Biochemist: The target is a macro domain-containing protein: MIFVFGSNLAGRHGKGAALHARQTYGAKYGVGVGPTGRAYAIPTKDEQIRTLPLECIAPYVTDFLAYARDNPHLEFAVTRIGCGLAGYMDVQIAPMFKAAPENCHLPDGWRSTHR

The starting nanobody, numbered sequentially along its chain, is: EVQLVESGGGLVQPGGSLTLSCAASGFTGTFYVMAWYRQAPGKKRELVAYIDSSGDPDYMKSVKGRFTISRDNAKNSVYLQMNSLRAEDTAVYYCAAVTRTSFRVYWGQGTLVTVSS

Predicted structure:
């Protein structure tokens, strides 16, 4: 199971889901984007830990979905990226994951399909 | 200016049904997402269901199978059919709409649903 978490672009996994990814899933300090250990980093904050605009986050989600499609043998546990410390609402982020392949396990209410 | 107006709330007995409606005005085009949230007394506002511009809905597990969300893009309207209502569904229900480009969220004023014997 790959832990998918909200990161900053500097890879300073110091709090919340990012700290959990580093401590439990082997996410590497300094790696703020993409696969790292048994985790995948989707940036929601910049190098100065300032919240990214949703327009900047969306392409990183698209890159994650492509990675998940290219790796159908992996299973992904997707967290509510952007909805914690970054302060976004589920309805702003969840639709970005609409096209997620079946190997992506999404938060409750983001895609309530049993496939 | 974009305005969302909910209607259809009221008092209903457990097991009953209600239909909520929400119409957006002052917006040209199609919203990225329309949604229903609810807030029970003393609790945080929570997502109930949302529906994208193609009409594809998603629901919280607690309401799936009992609630149906739908939208009419021509009218910029969203609906929530609520069946098999329970006391825990008592809340103020809020309509939300999210724009395509900036992901800006507009809110309605809310409509009260009370489920009580």
């Amino acid at each position: 199971m790959i832990f998918v978490f909200g990161s900053n672009l500097a890879g300073r996994h110091g709090k919340g889901a990012a700290l959990h990814a580093r401590q439990t899933y082997g996410a590497k300090y300094g790696v703020g984007v993409g696969p790292t250990g048994r985790a995948y980093a989707i940036p929601t904050k910049d190098e100065q830990i300032r919240t990214l605009p949703l327009e900047c986050i969306a392409p990183y989600v698209t890159d994650f979905l492509a990675y998940a499609r290219d790796n159908p043998h992996l299973e992904f546990a997707v967290t509510r990226i952007g909805c914690g410390l970054a302060g976004y609402m589920d309805v702003q982020i969840a639709p970005m994951f609409k096209a997620a392949p079946e190997n992506c396990h999404l938060p409750d209410g983001w895609r309530s399909t049993h496939r | 200016e974009v305005q969302l107006v909910e209607s259809g709330g009221g008092l209903v007995q457990p097991g009953g049904s209600l239909t909520l409606s929400c119409a957006a005005s002052g917006f040209t085009g199609t919203f990225y997402v329309m949604a229903w949230y609810r807030q029970a007394p003393g609790k945080k506002r929570e997502l109930v269901a949302y529906i994208d511009s193609s009409g594809d809905p998603d629901y919280m597990k607690s309401v799936k199978g009992r609630f149906t969300i739908s939208r009419d893009n021509a009218k910029n309207s969203v609906y929530l059919q609520m069946n098999s209502l329970r006391a825990e569904d008592t809340a103020v229900y809020y309509c939300a709409a999210v724009t395509r480009t900036s992901f800006r969220v507009y809110w309605g004023q809310g409509t009260l649903v009370t489920v009580s014997s």

Structural biologist: All the structures and binding effects here are computed, not measured.

Biochemist: What does D56W/V105K do to the nanobody?

Structural biologist: Predicted affinity decreases. CDR2 trades an acid for a large aromatic ring, and CDR3 gains a positive charge. Neither the start nor this variant can be placed reliably on the target, so contacts offer no explanation.

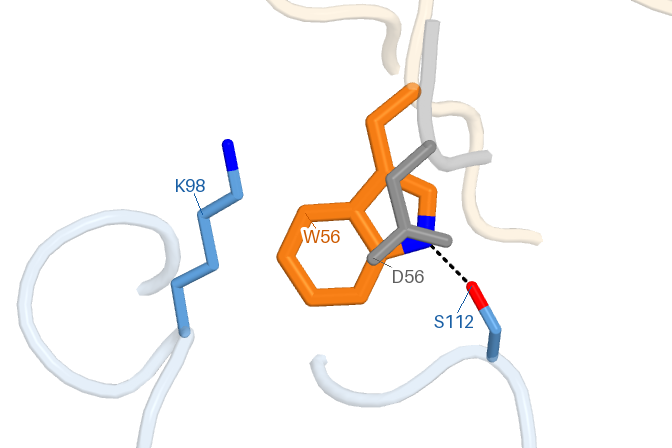
Binder replacement D56W near target K98 and S112, with the old side chain gray, the new one orange and target residues blue. In every panel, a dashed line is a polar contact in that particular model; the description keeps to bonds found in a majority of the models.

Biochemist: What about F103P/V105L, both in CDR3?

Structural biologist: The pair is computed to be unfavorable against the start. Proline removes a ring's aromatic surface and restricts the backbone, while leucine adds hydrophobic bulk. The binding position stays uncertain.

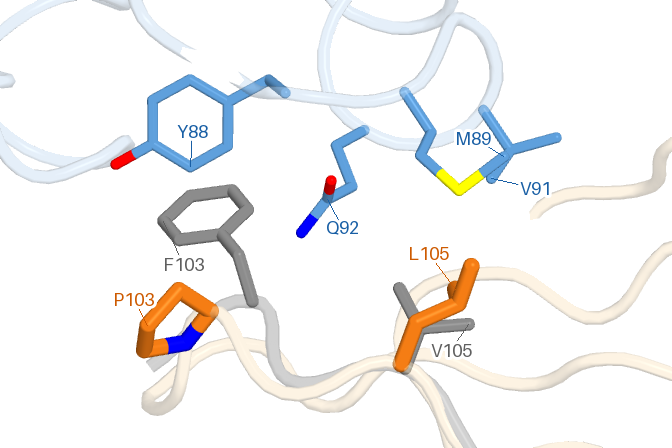
F103P/V105L near target Y88, M89, V91 and Q92, with the old binder superimposed on the new pose.

Biochemist: And Y59S/F103I?

Structural biologist: It is predicted to be damaging. CDR2 and CDR3 each give up an aromatic ring, but there is no dependable complex to show whether either loss matters.

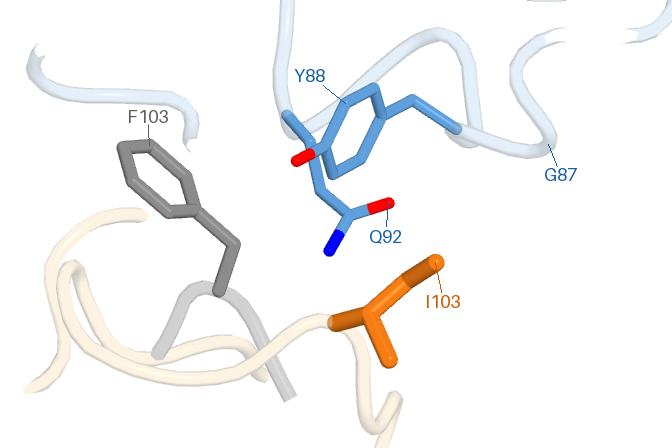
F103I near target G87, Y88 and Q92, with the old binder overlaid on the new pose.

Biochemist: How does Y32S/D56L fare?

Structural biologist: Predicted affinity decreases relative to the start. A CDR1 aromatic becomes small and polar, and a CDR2 acid becomes hydrophobic, without the nanobody settling on a site.

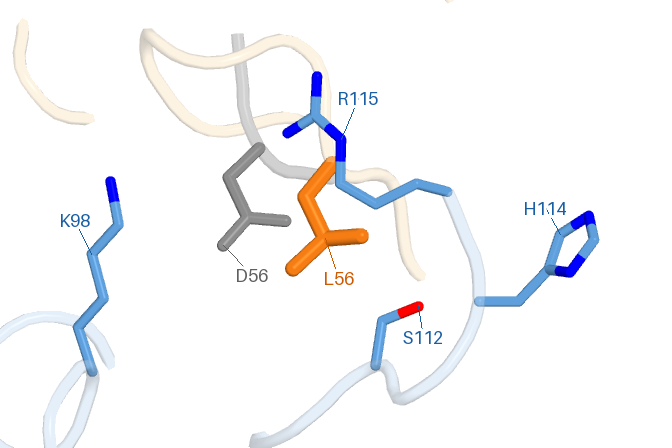
D56L with target K98, S112, H114 and R115.

Biochemist: What happens with D52F/T101K?

Structural biologist: That variant is computed to be unfavorable. A phenyl ring in CDR2 and a lysine in CDR3 add bulk and shift the net charge positive, but the placement is too uncertain to interpret.

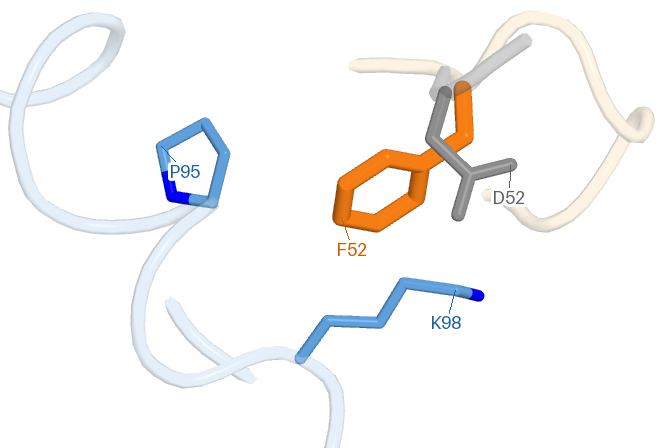
D52F beside target P95 and K98.

Biochemist: And V105N on its own?

Structural biologist: This replacement is predicted to be damaging. It puts a polar amide at a hydrophobic CDR3 position, with no trustworthy contacts before or after. The starting design remains the current lead.

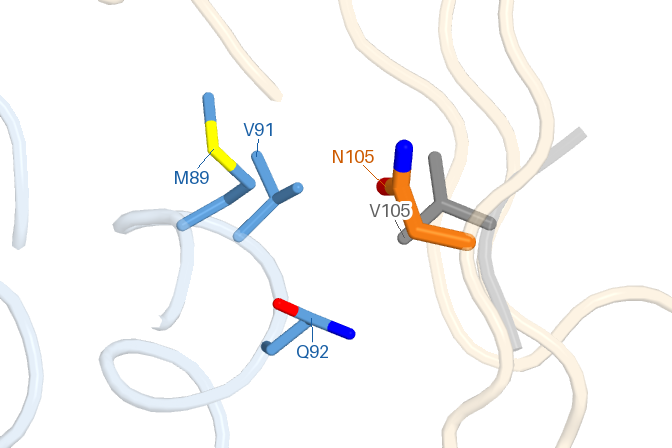
V105N near target M89, V91 and Q92.

Biochemist: What does P57Q/D58T do in CDR2?

Structural biologist: Predicted affinity increases greatly, and this becomes the current lead. The nanobody now has a well-defined position against the target's C-terminal loop. The backbone of binder Q57 hydrogen-bonds to target S112 and T113, including a main-chain pairing with T113, and Q57 also rests against and hydrogen-bonds to target H114. Binder T58 nestles against target G109, W110, R111 and S112. A neutral threonine is plausibly easier to bury there than a charged aspartate, although this variant alone cannot separate the two replacements.

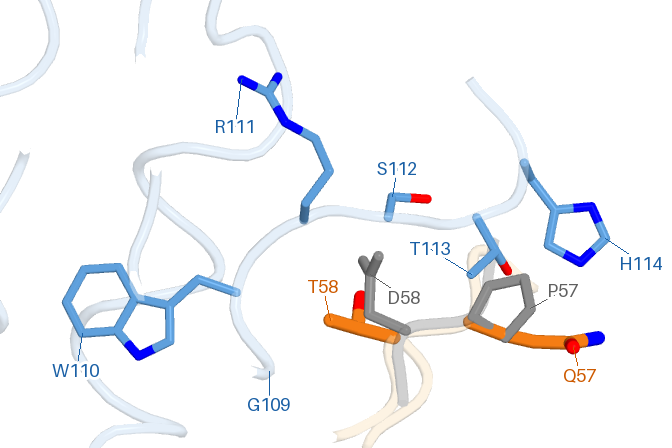
P57Q/D58T with target G109, W110, R111, S112, T113 and H114.

Biochemist: What if Q57P puts the proline back?

Structural biologist: It is predicted to be tolerated, with essentially no change. Proline keeps the backbone hydrogen bonds to target S112 and T113. The contacts with target H114 go, as does the bond from binder S54 to target K98. I infer that position 57 works mainly through its backbone and that D58T supplies most of the preceding gain. The current lead keeps Q57.

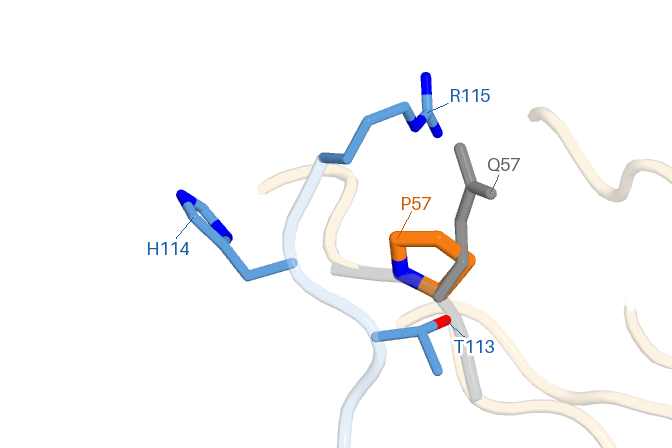
Q57P alongside target T113, H114 and R115.

Biochemist: How about D52W, also in CDR2?

Structural biologist: It is computed to be strongly unfavorable. Binder D52 forms a salt bridge with target K98, and with tryptophan there the complex is no longer reliably defined. The lost charge pair could matter, or the large indole may simply not fit. The variant is set aside.

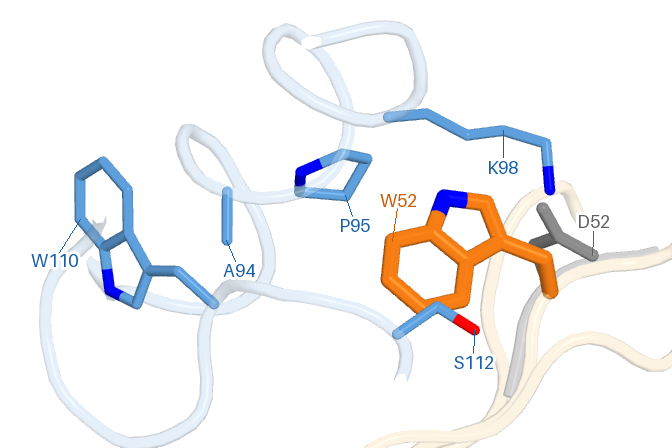
D52W among target A94, P95, K98, W110 and S112.

Biochemist: What comes of T58S/V105I?

Structural biologist: The pair is predicted to be advantageous and is carried forward. Where binder T58 lies against the target loop, S58 hydrogen-bonds to the backbone of target G109 and R111 while still touching S112. Dropping the methyl group may let the hydroxyl find a better angle. In CDR3, I105 contacts target M89 and Q92, as valine does.

The binder framework also engages: Y37 gains hydrogen bonds to the backbone of target D90 and V91, and L47 meets D90. Target T113 loses a backbone hydrogen bond from binder Q57 and its contact with binder K64. Neither replacement can take the credit alone.

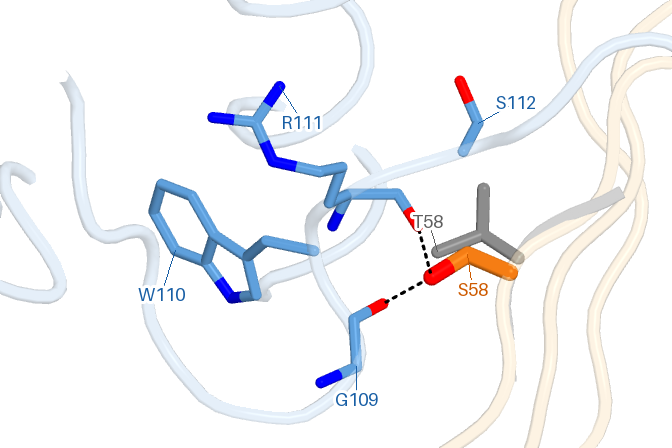
T58S with target G109, W110, R111 and S112.

Biochemist: And Y50M/G55D in CDR2?

Structural biologist: Predicted affinity decreases, so the current lead stands. Binder Y50 spans target V91, A94, W110 and S112 and hydrogen-bonds to the W110 backbone. Methionine keeps only the V91 and A94 contacts. Binder G55 just grazes target R115, and D55 finds no stable partner.

Elsewhere, binder A35 and I105 reach target V91 as binder L47 leaves it, and binder S54 and D56 lose contacts with target K98 and T113, respectively. Losing the tyrosine's bridge between helix and loop is a likely cause, though G55D may contribute.

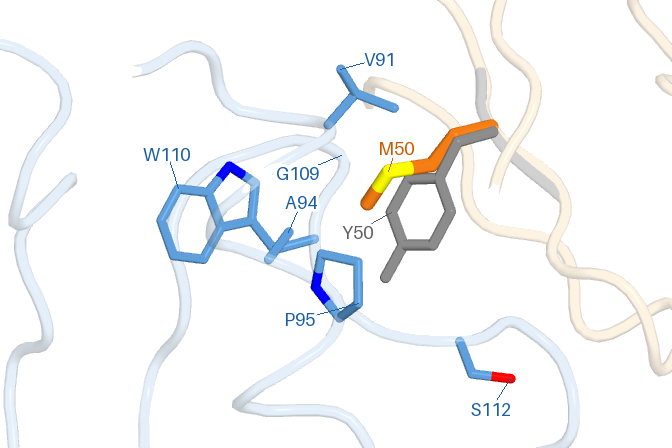
Y50M amid target V91, A94, P95, G109, W110 and S112.

Biochemist: What is the effect of S58R/Y59F?

Structural biologist: It is predicted to be severely damaging, and neither replacement is kept. Binder R58 lies along target W110, R111 and S112 and bonds to the W110 backbone, but serine's bonds to G109 and R111 disappear. Binder F59 contacts target H114, whereas Y59 only brushes D108 and G109.

Binder Q57 gains a backbone bond to target S112, yet binder Y50 loses its hold on target W110, and binder L47 leaves target D90. The long arginine may be displacing Y50 from the loop, although its effect is not separated from that of Y59F.

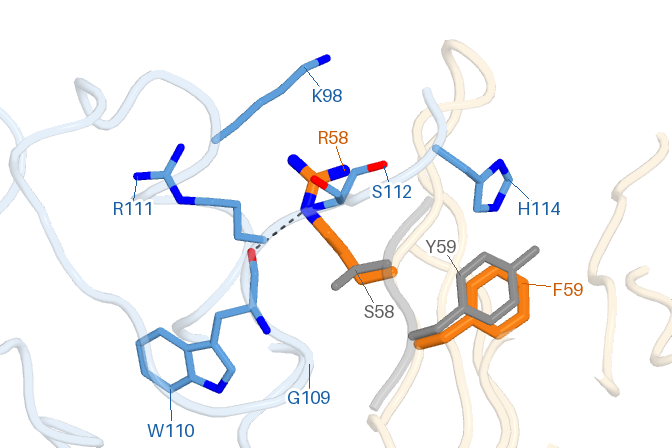
S58R/Y59F with target K98, G109, W110, R111, S112 and H114.

Biochemist: In CDR3, what does F103H do?

Structural biologist: Predicted affinity is about the same, and F103 stays. Histidine preserves the contact with target L54 and the backbone hydrogen bond to target Q92, but no longer touches E55. Binder Y37 gains a hydrogen bond to target D90, while binder V33 loses target P95. A smaller, more polar ring apparently serves about as well here.

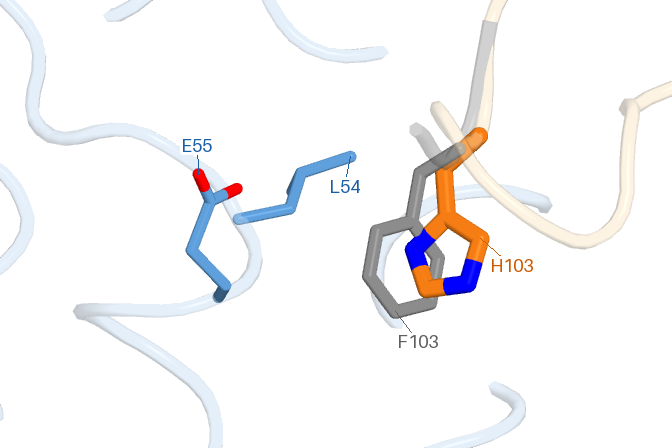
F103H next to target L54 and E55.

Biochemist: And I105Q?

Structural biologist: Predicted affinity decreases sharply. Binder I105 sits against target M89 and Q92, while glutamine retains only M89. This patch seems to favor a branched hydrophobic side chain, since an amide would shed water without gaining a hydrogen bond to the target. The current lead keeps isoleucine.

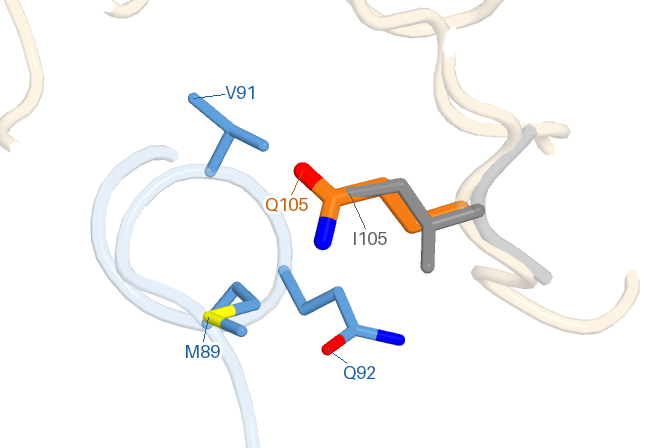
I105Q facing target M89, V91 and Q92.

Biochemist: What about Y32T in CDR1?

Structural biologist: It is computed to be roughly neutral. Binder Y32 leans on target P95, whereas threonine makes no lasting contact. Binder Y37 picks up a hydrogen bond to target D90, and binder L47 loses target V91. The ring's contact appears dispensable, but with nothing gained, Y32 remains.

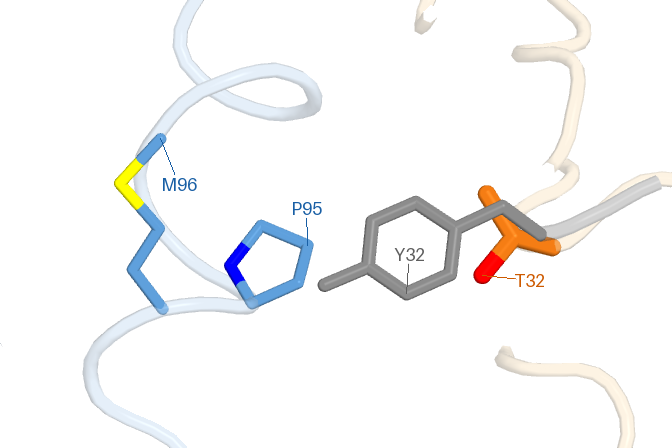
Y32T near target P95 and M96.

Biochemist: How does D52L in CDR2 turn out?

Structural biologist: It is computed to be favorable and joins the current lead. The salt bridge to target K98 gives way to leucine packing against P95 and K98, while binder L47 loses contact with target D90 and V91. A proline ring and the hydrocarbon stem of a lysine offer a nonpolar surface that probably suits leucine. Since the charge is dispensable, the D52W result more likely reflects size or shape. D52F is consistent with that, though it comes paired with T101K in a poorly defined complex.

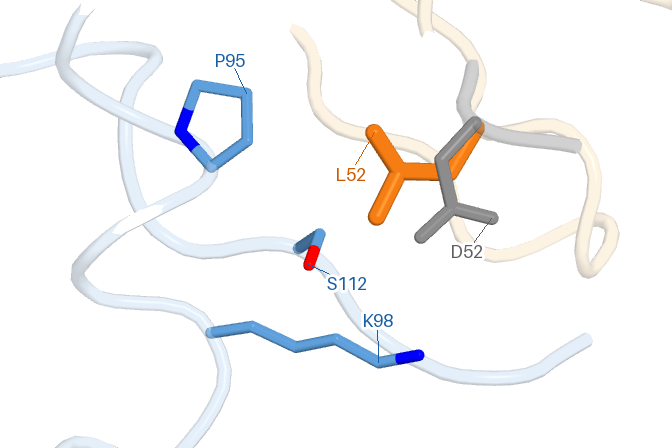
D52L beside target P95, K98 and S112.

Biochemist: Which design is best overall?

Structural biologist: The one carrying D52L/P57Q/D58S/V105I, which has a confidently modelled interface and far higher predicted affinity than the start. Its sequence is: EVQLVESGGGLVQPGGSLTLSCAASGFTGTFYVMAWYRQAPGKKRELVAYILSSGDQSYMKSVKGRFTISRDNAKNSVYLQMNSLRAEDTAVYYCAAVTRTSFRIYWGQGTLVTVSS

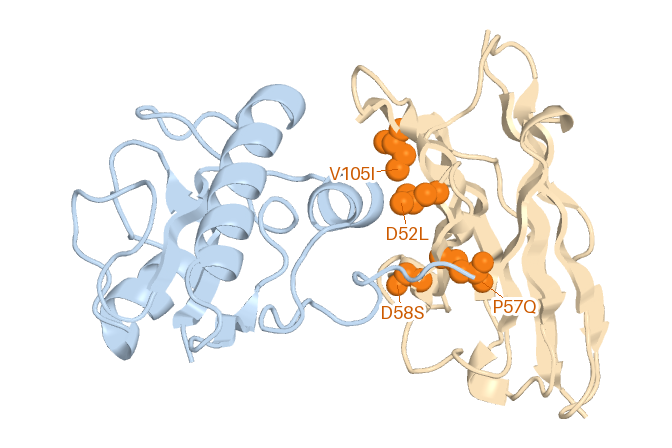
The whole final complex, with the target pale blue, the binder pale orange and the D52L/P57Q/D58S/V105I side chains as orange spheres.

Biochemist: So what does this target want from a binder?

Structural biologist: The predictions favor hydrogen bonds to the backbone of its C-terminal loop, together with hydrophobic cover from target M89 to P95. Along the loop, binder position 58 does best with a small, neutral hydroxyl side chain, while 57 contributes its backbone and accepts glutamine or proline. Tyrosine at binder position 50 links that loop to the helix. Binder D56 also pairs with target K98 in the final model, though no variant isolates its value.

On the nonpolar surface, the predictions favor medium-sized aliphatic residues: leucine at binder position 52 against target P95 and K98, and isoleucine at 105 against target M89 and Q92. Binder V33, Y37, V98 and W107 fill out that patch, while positions 32 and 103 allow some latitude.

They argue against a bulky aromatic at 52 and a polar residue at 105. Less directly, because the evidence involves paired replacements, they also disfavor a charged residue at 58 and the loss of tyrosine at 50.